# Substitutions in a nanobody against a Methanoregula response regulator

The target is a response regulator from Methanoregula sp., possibly a single domain of it.

Target sequence: MIAPLKVFFLEDDQQMAELLDLRLKQMGYHVCGKANNVEAAVSSIQECKPDIALIDIELQGQNDGLAIGDYLLNNTDIPFVYMTGHDEAKILEMARRTVPDGYLLKPFDDRQLRVAVEMAMRRG

Starting nanobody, numbered sequentially along the chain: QVQLVESGGGLAKPGGSLRLSCVATGTIFRIIIMGWYRQAPGKDRELVAEIASDGDAYYADSVKGRFTISRDDAKNAVYLQMSDLKSEDTAVYYCNIIPNPDPDSPGVFVAYWGQGTRVTVSS

The predicted pose of the binder on its target:
Amino acid sequence: MIAPLKVFFLEDDQQMAELLDLRLKQMGYHVCGKANNVEAAVSSIQECKPDIALIDIELQGQNDGLAIGDYLLNNTDIPFVYMTGHDEAKILEMARRTVPDGYLLKPFDDRQLRVAVEMAMRRG
Amino acid sequence: QVQLVESGGGLAKPGGSLRLSCVATGTIFRIIIMGWYRQAPGKDRELVAEIASDGDAYYADSVKGRFTISRDDAKNAVYLQMSDLKSEDTAVYYCNIIPNPDPDSPGVFVAYWGQGTRVTVSS
Repeated sequence: MIAPLKVFFLEDDQQMAELLDLRLKQMGYHVCGKANNVEAAVSSIQECKPDIALIDIELQGQNDGLAIGDYLLNNTDIPFVYMTGHDEAKILEMARRTVPDGYLLKPFDDRQLRVAVEMAMRRG
Repeated sequence: QVQLVESGGGLAKPGGSLRLSCVATGTIFRIIIMGWYRQAPGKDRELVAEIASDGDAYYADSVKGRFTISRDDAKNAVYLQMSDLKSEDTAVYYCNIIPNPDPDSPGVFVAYWGQGTRVTVSS
């Protein structure tokens, strides 16, 4: 029997985090960890060793989530997807800093979320 | 399925030139970002250059004035002209693209990576 994918996510809005947790679980994923700030995120990722990370770039109105992408790229083989309220033009700016496996524009529905996870896992 | 093929790497002497090419194949929607990254042994992967669909280009400080990025949208290709090569340019170079989303999955942008082409600059 194959265990569900382990997902970690970083989201600082508590209501959005609780909703995302529920959505991922209903889609058949295992949420192995979650965090609302950069420092806690690194610790949680090290503990749960997720198969994929979903990273909200905009923490408290700043792009602090990009630091987690840098950490993941340079210290792990874990694929990651940025969740962002920015549009296409801002993706260019963020790509200069870090190299994710994809971007998921907020607001997103369950189909978009599943596609983002599945495509990132194919990076392989 | 999208596949990226890099070519043009190899051995060069300091002060020399190489031209890297990357061609994307498969079902690809309009590519909004094309770029080159590199990773030297024991170092972090870093952005070298990127070019947007409007032709706006960005270069890392370490390569400004020596490297030129260009794109050919008809061929879904991106190029890196490297001149005045230095030993510090030794790395595996990776092509990266981000196309527009599949219309069936709006708002989901996927980054595609090549396998890498090795560039070695030694005397």

All structures and binding outcomes here were computed, and none was measured.

## Trial 1: I32V/Y58H

With I32V in CDR1 and Y58H in CDR2, predicted affinity stayed about level with the starting design. The smaller valine still touched target E88, and histidine lay against target R96 as tyrosine had. Neither substitution was kept.

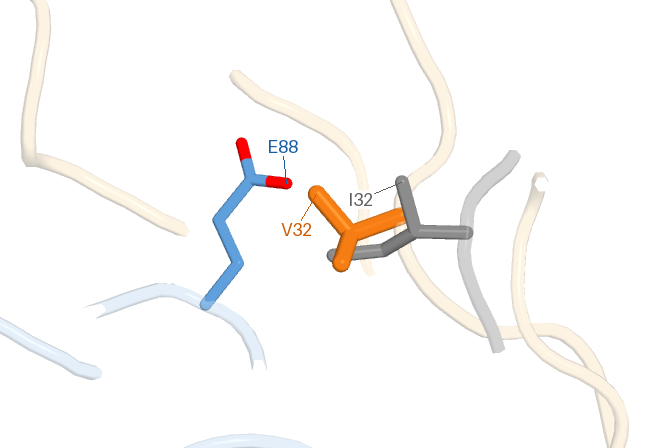
I32V beside target E88, with the old side chain gray, the new one orange and the target's residues blue. Here and below, any dashes link polar atoms that lie close in one sampled model; the text goes by what most predictions agree on, which may be fewer bonds.

## Trial 2: I98L

I98L in CDR3 left computed binding essentially unchanged. Isoleucine had only grazed target I91 and Y103, whereas leucine rested against Y103. Binder I33 and L47 lost contacts with target I91 and R96, respectively, perhaps offsetting that gain. The starting design remained in place.

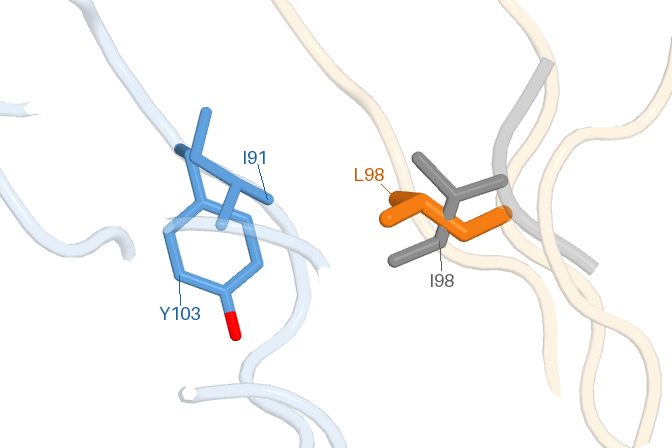
I98L with target I91 and Y103.

## Trial 3: D56S/N100S

D56S in CDR2 and N100S in CDR3 had no clear predicted effect and were dropped. The aspartate had been marginally in reach of target R96, and its replacement found no steady partner. Either residue at binder position 100 merely brushed target E88. Both sites appeared peripheral.

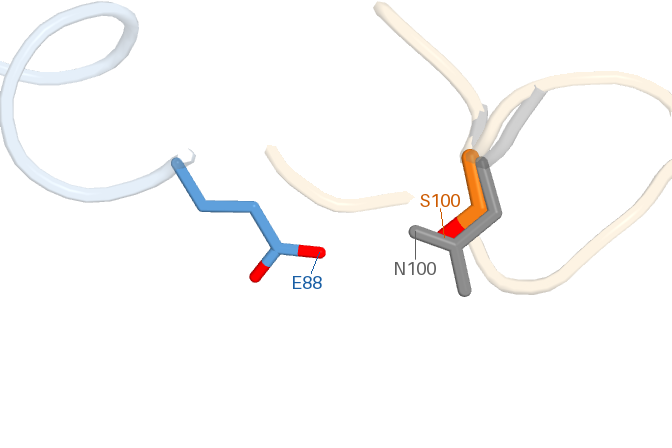
N100S near target E88.

## Trial 4: G107N

The CDR3 substitution G107N came out about even in the prediction. Asparagine preserved glycine's main-chain hydrogen bond with target L105, leaned on that residue and added a hydrogen bond to the backbone of target P107. Burying an amide costs hydration, which may explain why these additions brought no advantage. Glycine stayed.

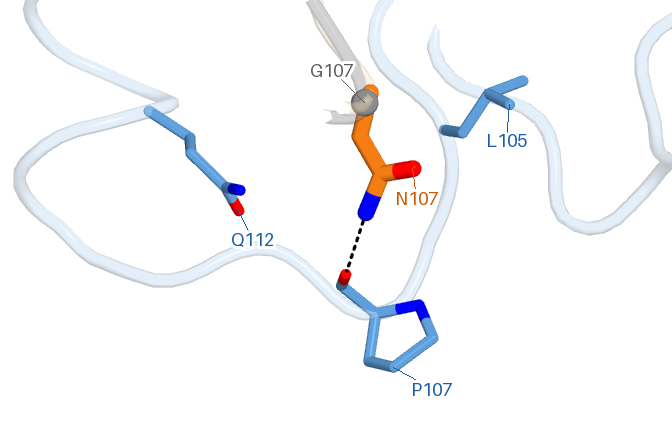
G107N with target L105, P107 and Q112.

## Trial 5: E50Q/A111N

Predicted affinity increased with E50Q in CDR2 and A111N in CDR3, making this the best design so far. Glutamine gave up the salt bridge to target R96 and only skimmed target L92, A95 and R96. Asparagine retained alanine's main-chain hydrogen bond with target D101, while adding contact with target V99 and a hydrogen bond to the backbone of target P100.

A small polar side chain can suit a loop with exposed backbone groups, although the substitutions could not be credited separately. Elsewhere, binder P101 met target M119, and binder D102 formed a salt bridge with target R111.

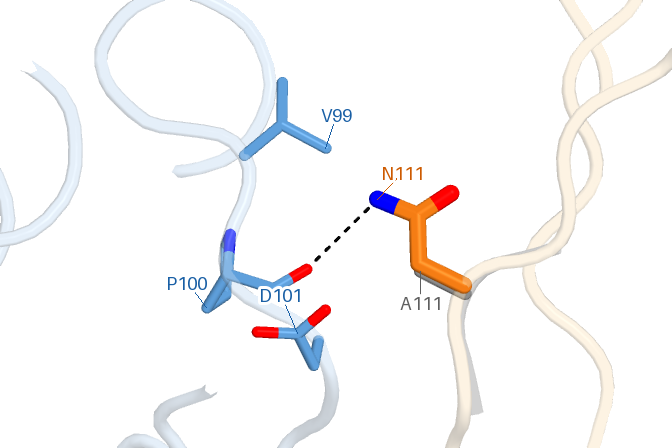
A111N beside target V99, P100 and D101.

## Trial 6: I33L/Q50E

I33L in CDR1, combined with the reversion Q50E, came out behind in the prediction and was discarded. Glutamate recovered its salt bridge to target R96, but leucine touched only target L92, where isoleucine had also reached I91. Salt bridges from binder R30 to target E88 and from binder D102 to target R111 disappeared. Restoring one ion pair thus did not ensure a better interface.

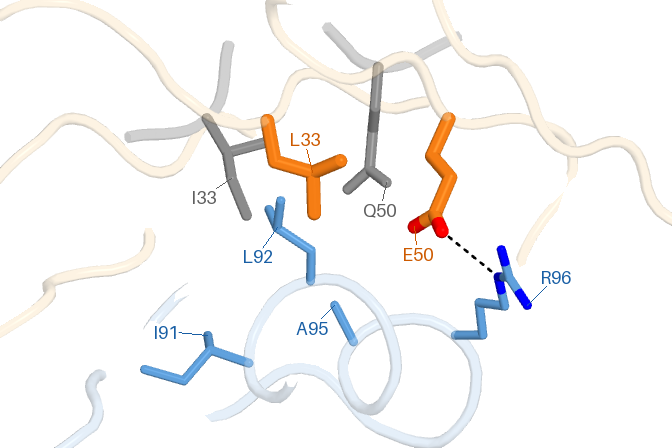
I33L/Q50E with target I91, L92, A95 and R96.

## Trial 7: P106L/F109L

Computed binding went down with P106L/F109L in CDR3, and the pair was not retained. The hydrogen bond from the proline's backbone to target Q112 was lost. Phenylalanine had spanned target E88, I91, Y103 and L105, whereas leucine reached only I91 and Y103, keeping the main-chain bond to the latter. Reduced coverage of this largely hydrophobic patch, a looser loop without proline, or both may have been responsible.

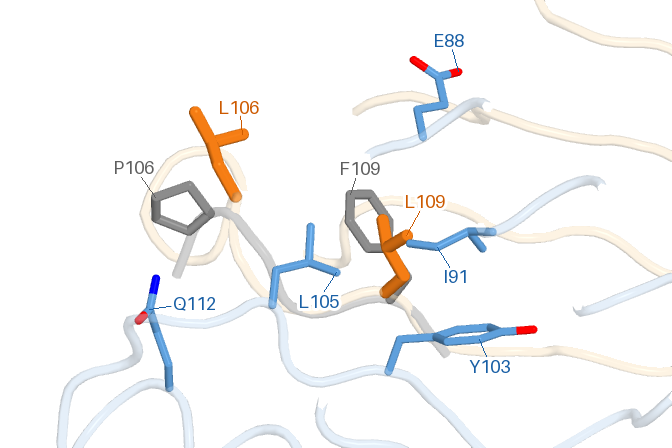
P106L/F109L with target E88, I91, Y103, L105 and Q112.

## Trial 8: S105L

S105L in CDR3 made little difference to predicted affinity. Serine had hydrogen-bonded to target R111 and touched Q112 and V115, while leucine lay against all of them without that bond. Target R111 also exchanged its salt bridge with binder D102 for a hydrogen bond to the backbone of binder D104. Serine was kept.

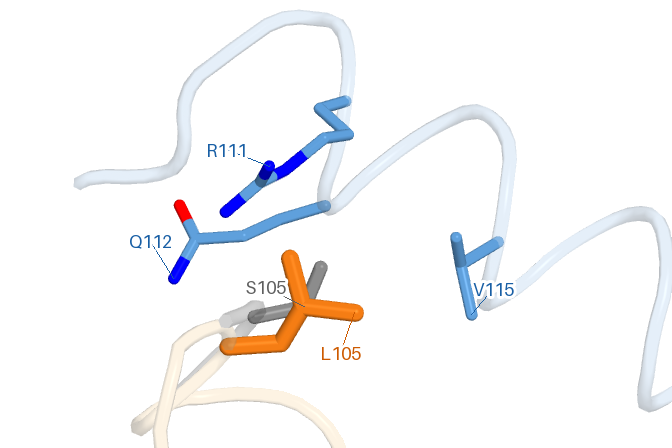
S105L with target R111, Q112 and V115.

## Trial 9: A52T/I98L

Together, A52T in CDR2 and I98L in CDR3 were predicted to stabilize the complex, and both entered the best design so far. Each kept its predecessor's partner: target L92 for threonine and target Y103 for leucine. Binder D102 gained contact with target V115, while binder I32 and I33 lost target I91.

These contacts did not readily explain the gain. I98L alone had been neutral in an earlier background, hinting at a role for threonine or the combination, but A52T was never tested alone.

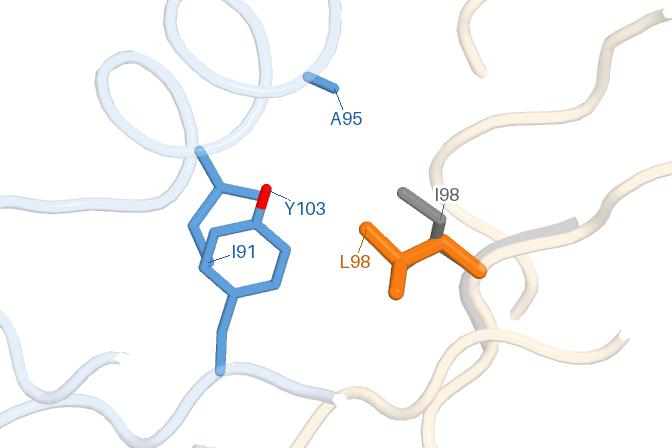
I98L with target I91, A95 and Y103.

## Trial 10: N111V

The predicted effect of N111V in CDR3 was negative, so asparagine stayed. Valine touched target V99 and D101 and preserved the main-chain bond with D101, but the hydrogen bond to the backbone of target P100 vanished. A nonpolar side chain cannot supply that bond, which probably contributed. The salt bridge from binder D102 to target R111 was also lost.

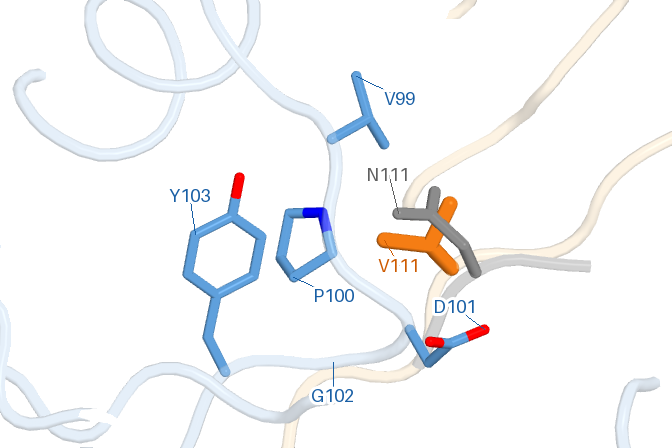
N111V alongside target V99, P100, D101, G102 and Y103.

## Trial 11: S105L

Applied to a design now carrying A52T/I98L, S105L decreased predicted affinity and was set aside. Leucine again added target R111 to serine's contacts with Q112 and V115. However, binder D104 lost its salt bridge to target R111, and binder D102 and V108 lost touch with target V115. The cost of bulk here seemed to depend on how the surrounding loop was arranged.

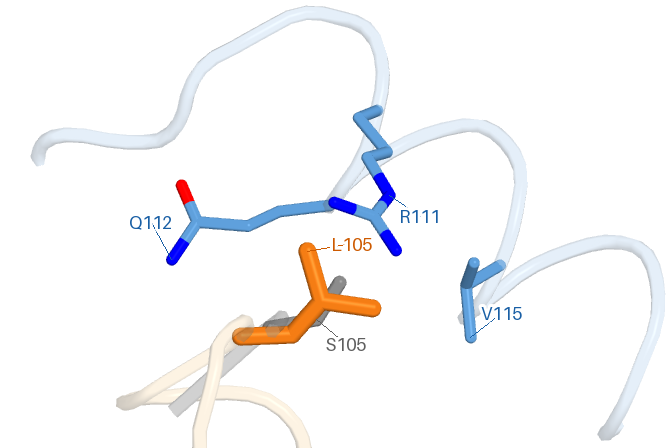
S105L among target R111, Q112 and V115.

## Trial 12: L98I/N111S

L98I/N111S in CDR3 was predicted to destabilize the complex and was not adopted. Isoleucine still met target Y103, and serine reproduced asparagine's hydrogen bonds with target P100 and D101. Although binder D102 lost target V115, the contacts offered no clear explanation. Preserving the bond to target P100 was not sufficient in this combination.

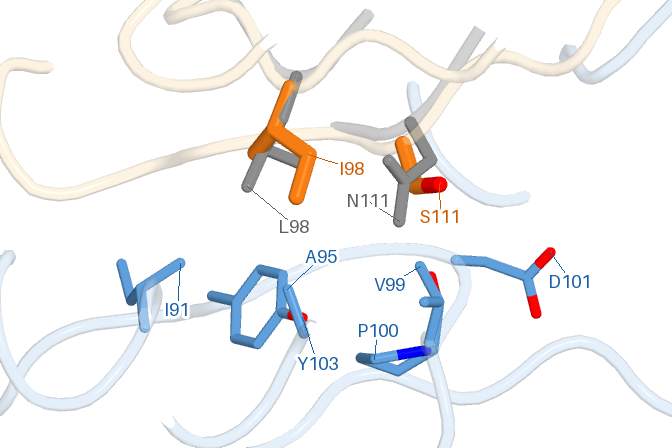
L98I/N111S with target I91, A95, V99, P100, D101 and Y103.

## Trial 13: P99Y

P99Y in CDR3 came out ahead in the prediction and became the best design so far. Proline had no steady partner, and tyrosine made only glancing contact with target M119. Elsewhere, binder I32 gained contact with target E88, binder F109 with target Y103, and binder Y112 with target G124. The benefit may have been indirect, since removing proline's backbone constraint could let the loop settle differently.

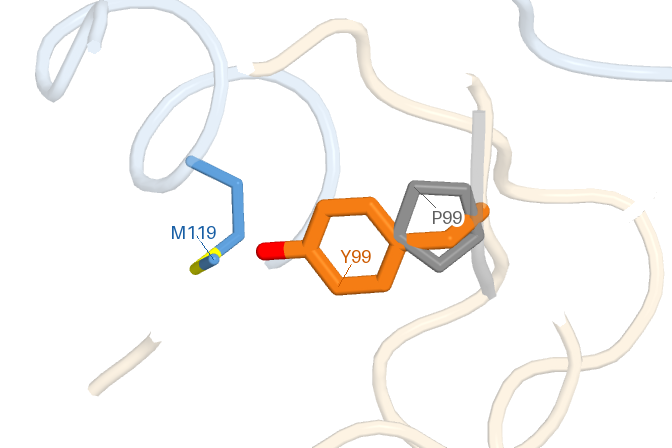
P99Y near target M119.

## Trial 14: P106L/F109L

When P106L/F109L was introduced into this design, computed binding fell sharply, and the pair was dropped. The backbone hydrogen bond to target Q112 disappeared again. Leucine at binder position 109 held on to target Y103 but lost phenylalanine's contacts with I91 and L105. The main-chain bond to target Y103 survived, suggesting that backbone pairing alone could not sustain the fit.

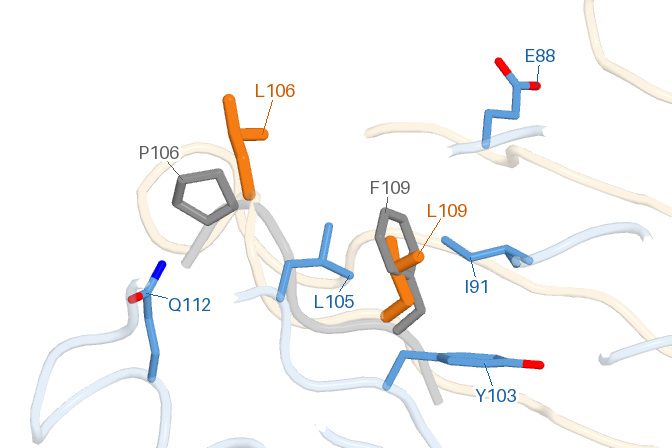
P106L/F109L with target E88, I91, Y103, L105 and Q112.

## Trial 15: L98Q/S105R

L98Q/S105R in CDR3 produced a large decrease in predicted affinity and was not kept. Leucine had rested on target Y103, and serine had hydrogen-bonded to target R111. The variant could not be placed reliably on the target, so its contacts were unknown. A polar amide at a hydrophobic contact and a positive charge near target R111 were both plausible liabilities.

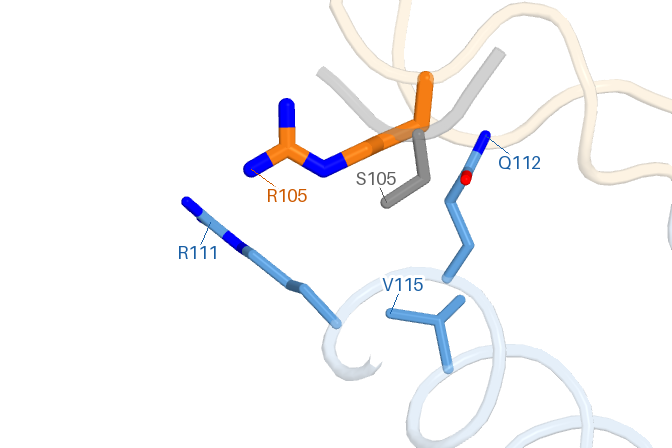
S105R with target R111, Q112 and V115.

## The final design

The best design overall came from trial 13 and carried E50Q/A52T/I98L/P99Y/A111N. It came out far ahead of the start in the prediction, with a confidently modelled interface.

Final sequence: QVQLVESGGGLAKPGGSLRLSCVATGTIFRIIIMGWYRQAPGKDRELVAQITSDGDAYYADSVKGRFTISRDDAKNAVYLQMSDLKSEDTAVYYCNILYNPDPDSPGVFVNYWGQGTRVTVSS

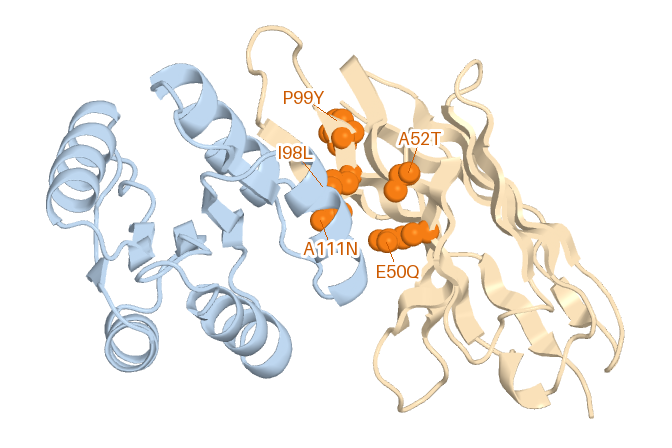
The final complex, with the target pale blue, the binder pale orange and side chains differing from the start as orange spheres.

## What the target wants from a binder

The predictions favored a CDR3 that paired its backbone with the target, through binder G107, F109 and N111 to target L105, Y103 and D101. Hydrophobic side chains accompanied this pairing: binder F109 covered target I91, Y103 and L105, binder L98 met Y103, and binder V108 and V110 lay along the helix bearing V115, A116 and M119.

At the polar edges, the favored design used asparagine at binder position 111 for the backbone of target P100. It surrounded target R111 with binder D102, D104 and a small serine at 105, while binder R30 paired with target E88. Binder I32, I33 and T52 covered target L92, and neutral Q50 bonded to the backbone of target A95. Tyrosine was preferred to proline at binder position 99.

The predictions argued against valine at binder position 111, added bulk at 105, and the pairs P106L/F109L, L98Q/S105R, I33L/Q50E and L98I/N111S. An extra hydrogen bond or salt bridge did not by itself guarantee higher predicted affinity.